# Designing a nanobody against a nucleoside triphosphate pyrophosphatase

The target is nucleoside triphosphate pyrophosphatase from Litorivicinus lipolyticus.

Target sequence: MSITILGQWVLASGSKHRAKQLAAAGIQAALMPPHCDEALIAGEAPHARALRLAEAKAREVATRAGPGAIVIAGDQVAHAAGNILRKPASIASACDQLAAASGRWVSFESAVAIHINGQCQHALTLTRVKFRTLTATLIDRYVNAEMPLDAAGSFYSEAVGGWLVDRIESEDPSALIGLPMLALGRLLRDAGVDPIARLPD

Starting nanobody, numbered sequentially rather than by an antibody scheme: QVKLEESGGGLVQAGGSLRLSCAASGRTSDIIIVGWFRQTPGKERELVAAIDWDSGTPHYADSVKGRFTISRDNAKSTVYLQMNSLKPEDTAVYYCAANLVGEIGKYWGPGTQVTVSS

Predicted complex (target, then binder):
């Protein structure tokens, strides 16, 4: 019963969350996890990191994708108070990240990049999330339930993670999930591969 | 559906080692993360270690860091918990649990008893 948008779609990610997001929008993509160094660069702004990594992932996968492939890549960088929030190194670090976010705004830079025929383009969407006041007990219950240990900011905005949030400010509610779909649409249209024009007859 | 079966529990003296196994069957391709929880009587289950299914990235609670190692064998759809330098406070029923993409809640194994004698 799902509609499949025509194209040689490749997702430069190992993220099942991003793959599900594309599939819900009609894009059935081959998953090709990228081989990129994600180490921090001293002095790099969070938005610049997100854009650089999204583009690096798209370009790396494009070297392995077949001719005619439309490669989609993303990267999301969480930051607060001038600091990038890395994926937690431990369960305790995940709890500490959420405790530090309690009652505060956290920013998420969601970058998307596409690579088509040797050309790479990227775009960025900022989402600001106001967390409700979180007690240690609530944090422990959330971390045990969702095990958000591979997520920047130790938080998945979908499903039960939404109960941790007081307010979200964004142009694009999809961005926080994994890929900024409105920005992706703009890139695809600008590249001449408008998804709506590729609906099957 | 995912079915999880733990094994490897038992009685061991303090300072000893045990290796727990959690074998997964069914919809294993949808698993995103597997965690080991433990529970002592009268207390809530505590997440002690977790491993991302695809990347193999491990995470630990502070109480077990440096003593426990979580690993996976994707060919066997099995997650292991190597428990070294065991202490009496590690005595608990150990459960493995999996979260699947797109689903709320966990698939739990039936649990295996670990008893550490002084």

Nothing here is measured in the lab; all structures and binding effects are computed predictions.

## 1. G102P and K106L

The predicted affinity of the G102P/K106L variant comes out ahead of the starting nanobody's. In CDR3, K106 hydrogen-bonds to the backbone of target N144 and A145 and rests against A145 and M147. Leucine gives up the bonds but keeps the packing, so a nonpolar side chain seems sufficient here. P102 loses glycine's faint contact with target K20.

Elsewhere, binder D30 gains a salt bridge to K20 and H59 reaches target A89, while binder N99 loses its bond to A145 and I104 its packing against A159. Neither mutation can take sole credit, and both go into the new parent.

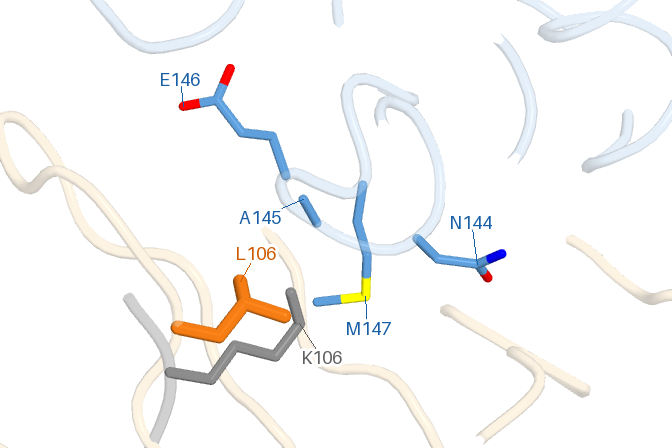
K106L beside target N144, A145, E146 and M147, with the old side chain in gray, the new one in orange and target residues in blue. In every panel, a dashed line is a polar contact in that particular model; the text counts only contacts that most of the models share.

## 2. I31A and A97R

Modelled with the target, the I31A/A97R variant is seemingly a far weaker binder than the parent. I31 in CDR1 bonds to target K16 through its backbone, which alanine could also do. A97 in CDR3 just grazes target M147, and a long, charged arginine may fit poorly beside that nonpolar residue. With no reliable placement for the variant, this is only an inference. The parent stays.

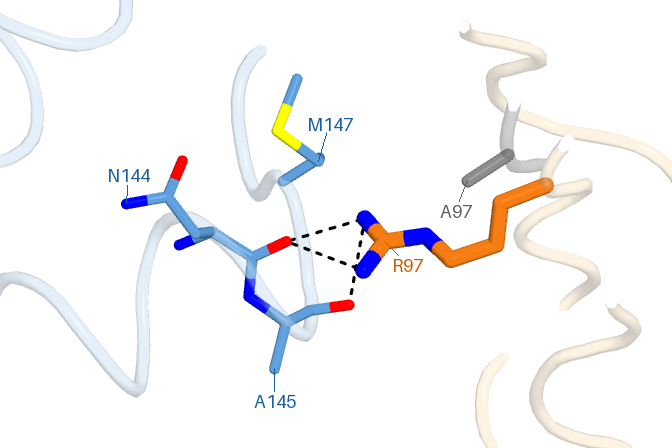
A97R near target N144, A145 and M147.

## 3. S29I and N99F

As for S29I with N99F, the binder is predicted to end up binding much worse, and its position on the target is uncertain. In the parent, the backbone of CDR1's S29 bonds to target K16, and CDR3's N99 bonds to the backbone of target E146. A phenyl ring cannot replace asparagine's hydrogen-bonding amide, though the bulkier residue at 29 may also contribute. Neither is kept.

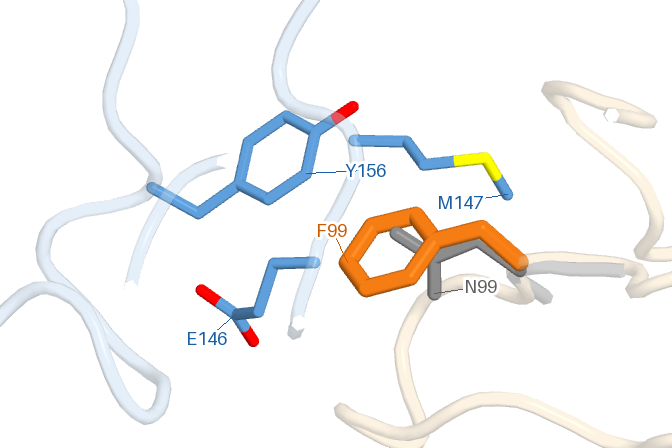
N99F laid onto the parent's pose, with target E146, M147 and Y156.

## 4. D30S and S55D

Set against the parent, the computed affinity of D30S/S55D comes out ahead. In CDR1, position 30 trades a salt bridge with target K20 for a light touch on K16. Position 55 in CDR2 makes no lasting target contact as either residue, and binder V101 stops packing against K16.

These contacts don't explain the gain, though they suggest the K20 bridge is dispensable. The pair becomes part of the parent.

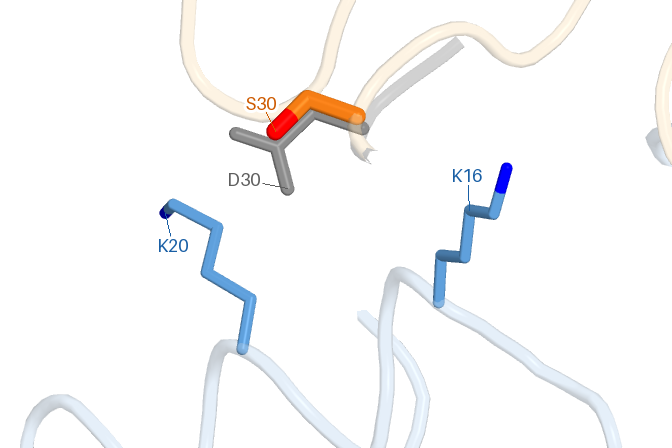
D30S with target K16 and K20.

## 5. A97V and V101K

The A97V/V101K variant appears to be a much weaker binder in the modelled complex, with no trustworthy binding geometry. Both sites are in CDR3. V101 lies against target K20, so lysine there would put a positive charge near K20 and K16. Valine at 97 adds bulk beside target M147, as arginine did. Either repulsion or crowding could be responsible, and the parent is unchanged.

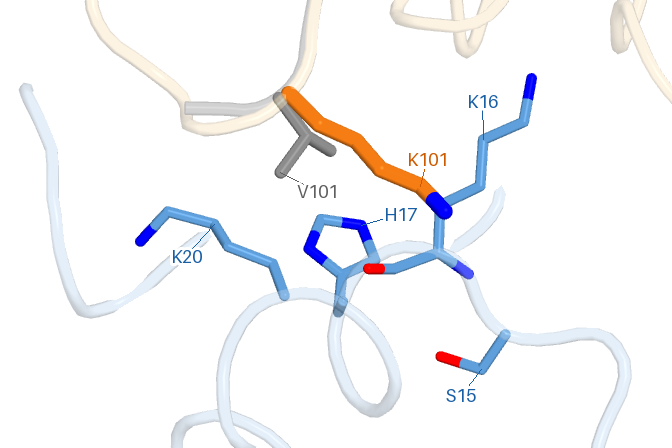
V101K superimposed on the parent's pose, near target S15, K16, H17 and K20.

## 6. I33V and G35L

With I33V and G35L, predicted binding ends up far worse. These CDR1 positions both meet target M147, I33 by packing against it and G35 only marginally. Valine shortens an existing hydrophobic contact, while leucine adds a side chain where glycine may be leaving room for the methionine. The variant can't be placed dependably, so the two effects remain guesses. Both mutations are dropped.

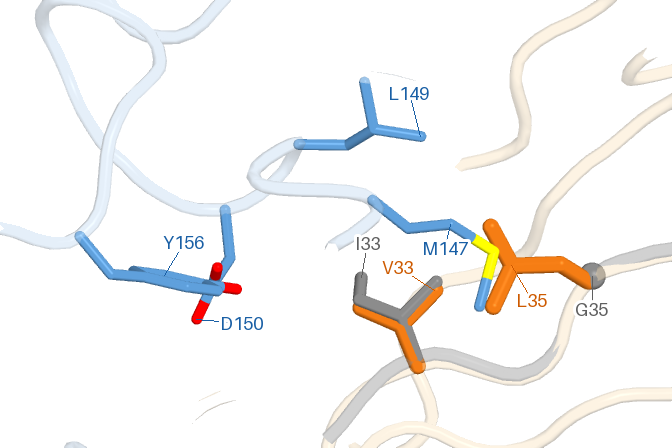
I33V and G35L on the parent's pose, with target M147, L149, D150 and Y156.

## 7. A50W and N99F

The predicted affinity of A50W/N99F falls well behind the parent's, and no convincing complex emerges. A50 in CDR2 sits at the edge of contact with target M147 and L149, where tryptophan may be too large. N99 in this parent bonds to the backbone of target E146 and M147, which phenylalanine's side chain cannot do. N99F has now accompanied a large predicted loss twice, though never alone. The parent stands.

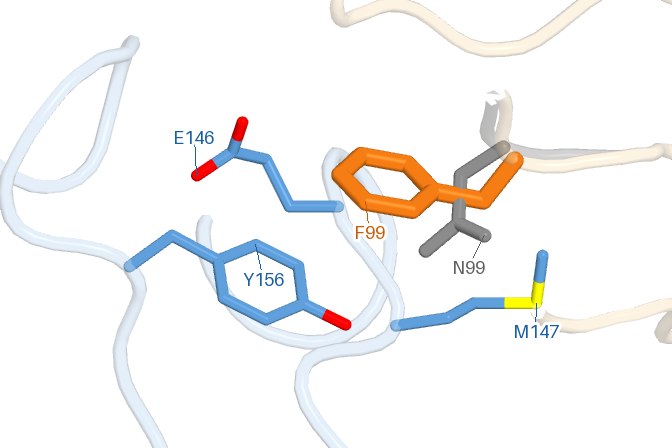
N99F overlaid on the parent's pose, beside target E146, M147 and Y156.

## 8. V34S and D54E

In the model, V34S/D54E looks like a far weaker binder, without a well-defined position on the target. D54 in CDR2 forms a salt bridge with target K16. Glutamate keeps the charge, but its extra length may spoil the geometry. V34 in CDR1 hardly reaches target M147, so serine there might act by loosening the nanobody's own packing. Neither carries forward.

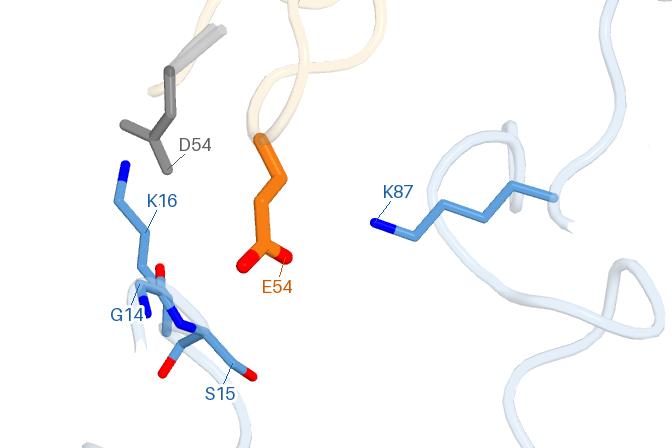
D54E placed on the parent's pose, with target G14, S15, K16 and K87.

## 9. I32L and N99G

As for I32L with N99G, the binder is expected to bind much worse, and its docking is unresolved. I32 in CDR1 leans on target H17 and D150, and leucine keeps its size while moving the branch point. Glycine at 99 removes the side chain at the position bonding to target E146 and M147, and may make CDR3 floppier. That is the more drastic change chemically, but this design can't separate them. The parent is retained.

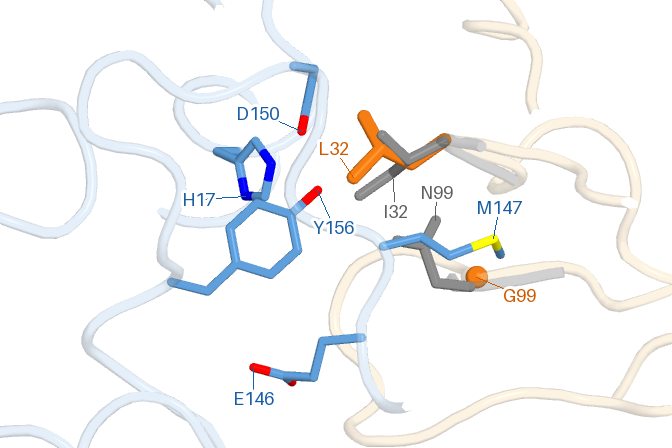
I32L and N99G on the parent's pose, among target H17, E146, M147, D150 and Y156.

## 10. G35W and P102M

Against the parent, the computed affinity of G35W/P102M comes out far behind, with no credible arrangement of the complex. P102 has no persistent target contact to lose, although methionine could change the shape of CDR3. Tryptophan at 35 puts the largest side chain next to target M147, which fits the crowding suspected with leucine. Both are discarded.

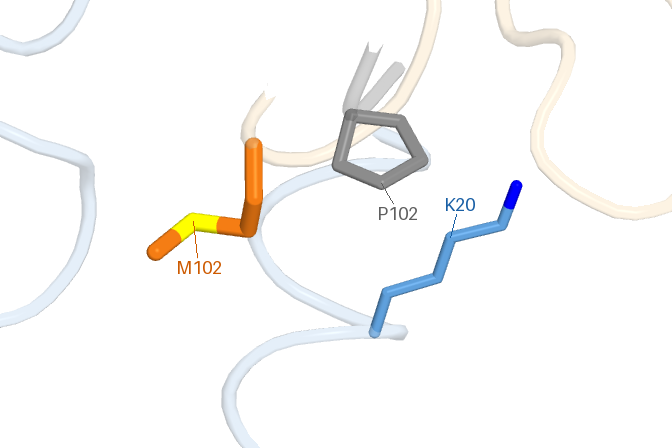
P102M with target K20.

## 11. G35F and H59S

Modelled in complex, G35F/H59S is apparently a much weaker binder and can't be positioned reliably. H59 in CDR2 hydrogen-bonds to the backbone of target P88 and nestles against A89, S90 and L149. Serine is probably too short to do both jobs. Phenylalanine again fills the space at 35 beside target M147, so either mutation could account for the result. The parent stays.

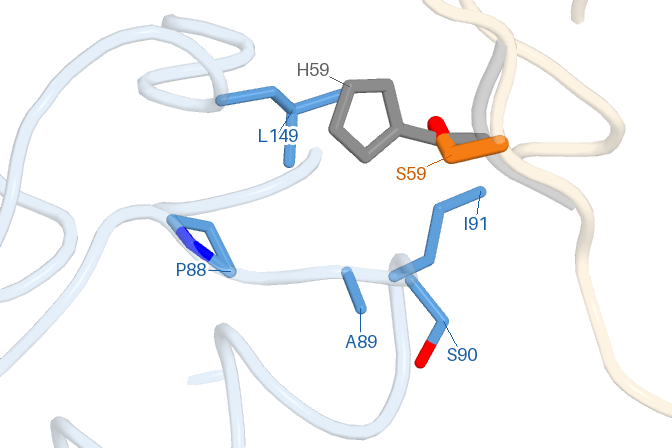
H59S laid over the parent's pose, with target P88, A89, S90, I91 and L149.

## 12. D54I and P58V

With D54I and P58V, both in CDR2, the binder ends up far worse in predicted binding, and the model settles on no clear placement. Isoleucine cannot form D54's salt bridge to target K16. P58 only brushes target A89, though replacing proline may relax the backbone next to H59. Together with D54E, this suggests that both charge and length matter at 54, but neither mutation is tested alone. The parent is unchanged.

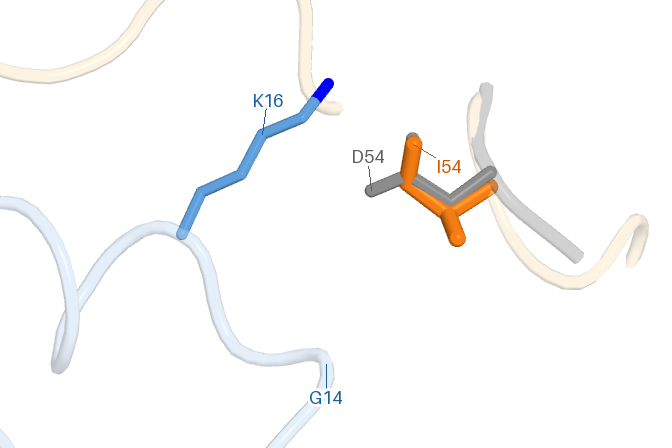
D54I on the parent's pose, near target G14 and K16.

## 13. I33F and N99M

The predicted affinity of I33F/N99M trails the parent's by a wide margin, and the binding mode is uncertain. Phenylalanine at 33 stays hydrophobic but may not fit against target M147 as isoleucine does. Methionine at 99 lacks an amide for the backbone of target E146 and M147. Both changes disturb the same patch, and neither is kept.

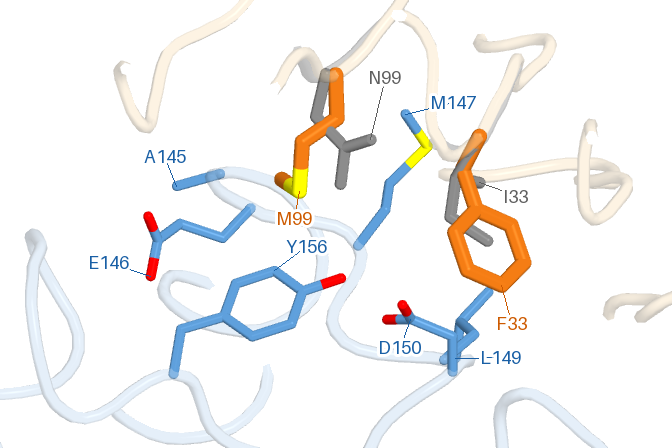
I33F and N99M superimposed on the parent's pose, with target A145, E146, M147, L149, D150 and Y156.

## 14. I32L and P102G

The I32L/P102G variant, modelled with the target, is seemingly a stronger binder. Position 32 shifts from target H17 and D150 to K16, whose long hydrocarbon stem can suit leucine. The restored G102 lightly touches target K20. Binder V101 regains K16, N99 adds a hydrogen bond to target Y156, and framework L47 gains a backbone hydrogen bond with target N144.

A more flexible CDR3 may help these contacts form, but the credit can't be divided. Since I32L is tolerated here, N99G becomes the likelier culprit in design 9. This variant is the new parent.

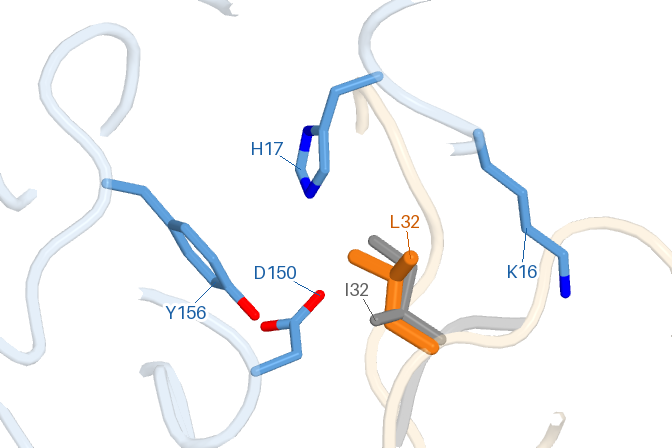
I32L with target K16, H17, D150 and Y156.

## 15. P58S and I104V

As for P58S with I104V, the binder is predicted to bind about as well as before. Serine at 58 skims target A89 just as proline does. In CDR3, I104's marginal contact with target A159 and V160 becomes firmer packing of valine against A159, with no net benefit for the pair. Proline at 58 thus seems inessential, which points more toward D54I in design 12. The parent stays.

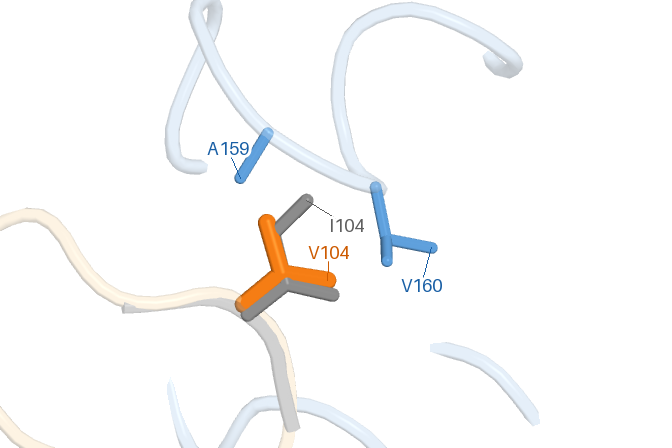
I104V beside target A159 and V160.

## 16. N99H and L106F

Compared with the parent, the computed affinity of N99H/L106F comes out far behind, and the complex is poorly defined. N99 bonds to target Y156 and the backbone of E146 and M147. Histidine can hydrogen-bond too, but its ring may not match that geometry. L106 lies along target A145, E146 and M147, where lysine also packed and a rigid aromatic ring may not. Neither is adopted.

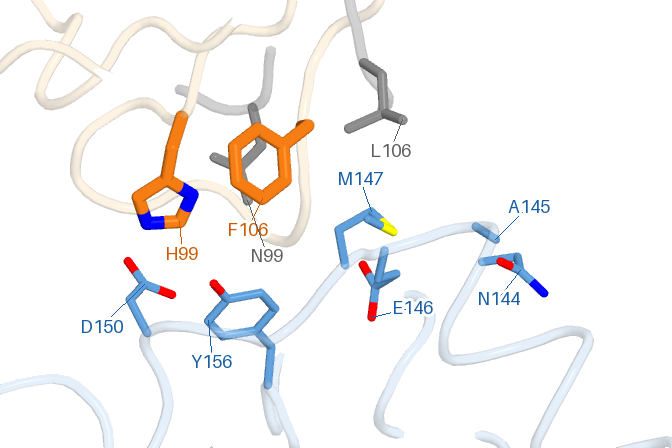
L106F and N99H with target N144, A145, E146, M147, D150 and Y156.

## 17. G35Y and H59F

Modelled against the target, G35Y/H59F seems a far weaker binder, again without a dependable placement. Phenylalanine at 59 keeps a ring for target A89, S90 and L149 but cannot bond to the P88 backbone. Tyrosine adds bulk at 35 beside target M147. Both H59 replacements come paired with a large residue at 35, so histidine's own importance remains unproven. The parent stands.

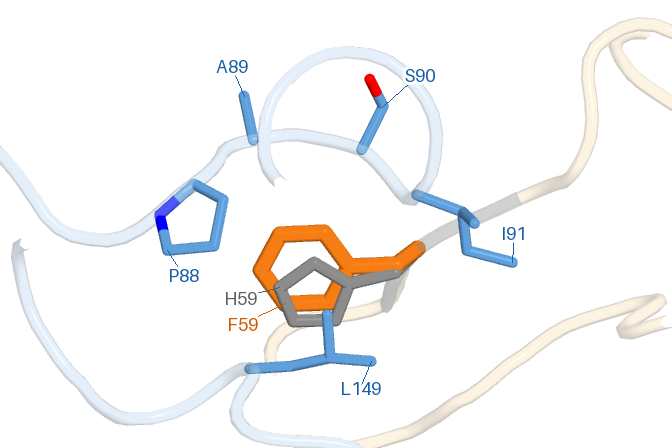
H59F overlaid on the parent's pose, with target P88, A89, S90, I91 and L149.

## What this target wants from a binder

Design 14 is the best overall, with a confidently modelled interface and far better predicted binding than the start. Its net mutations are D30S, I32L, S55D and K106L.

Final sequence: QVKLEESGGGLVQAGGSLRLSCAASGRTSSILIVGWFRQTPGKERELVAAIDWDDGTPHYADSVKGRFTISRDNAKSTVYLQMNSLKPEDTAVYYCAANLVGEIGLYWGPGTQVTVSS

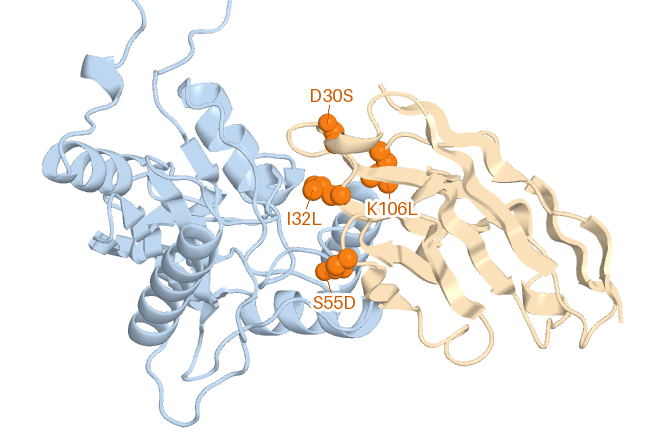
The whole final complex, target in pale blue and binder in pale orange, with side chains that differ from the start as orange spheres.

The predictions favor a close, nonpolar fit around target M147, supplied by binder I33, F37, L47 and L106. I33 also reaches target L149, and L47 reaches I91. Alongside them, the predictions favor asparagine at 99, bonding to target Y156 and the E146 and M147 backbone. Every design replacing it, whether with phenylalanine, glycine, methionine or histidine, is predicted to bind far worse.

Target K16 is the other focus. The favored arrangement gives it an aspartate at binder 54, backbone hydrogen bonds from S29 and I31, and aliphatic neighbors in L32 and V101. Binder H59 holds the target's P88–S90 loop and L149 with a ring that can also hydrogen-bond, and framework E44 pairs with target R141.

The predictions argue against added bulk near M147, especially at binder G35 and probably at A50 and A97. They also argue against resizing I33 or L106 toward an aromatic, replacing D54, and putting a positive charge at 101. Positions 58 and 104 appear more forgiving. All mutations are tested in pairs, so each single-position preference is an inference.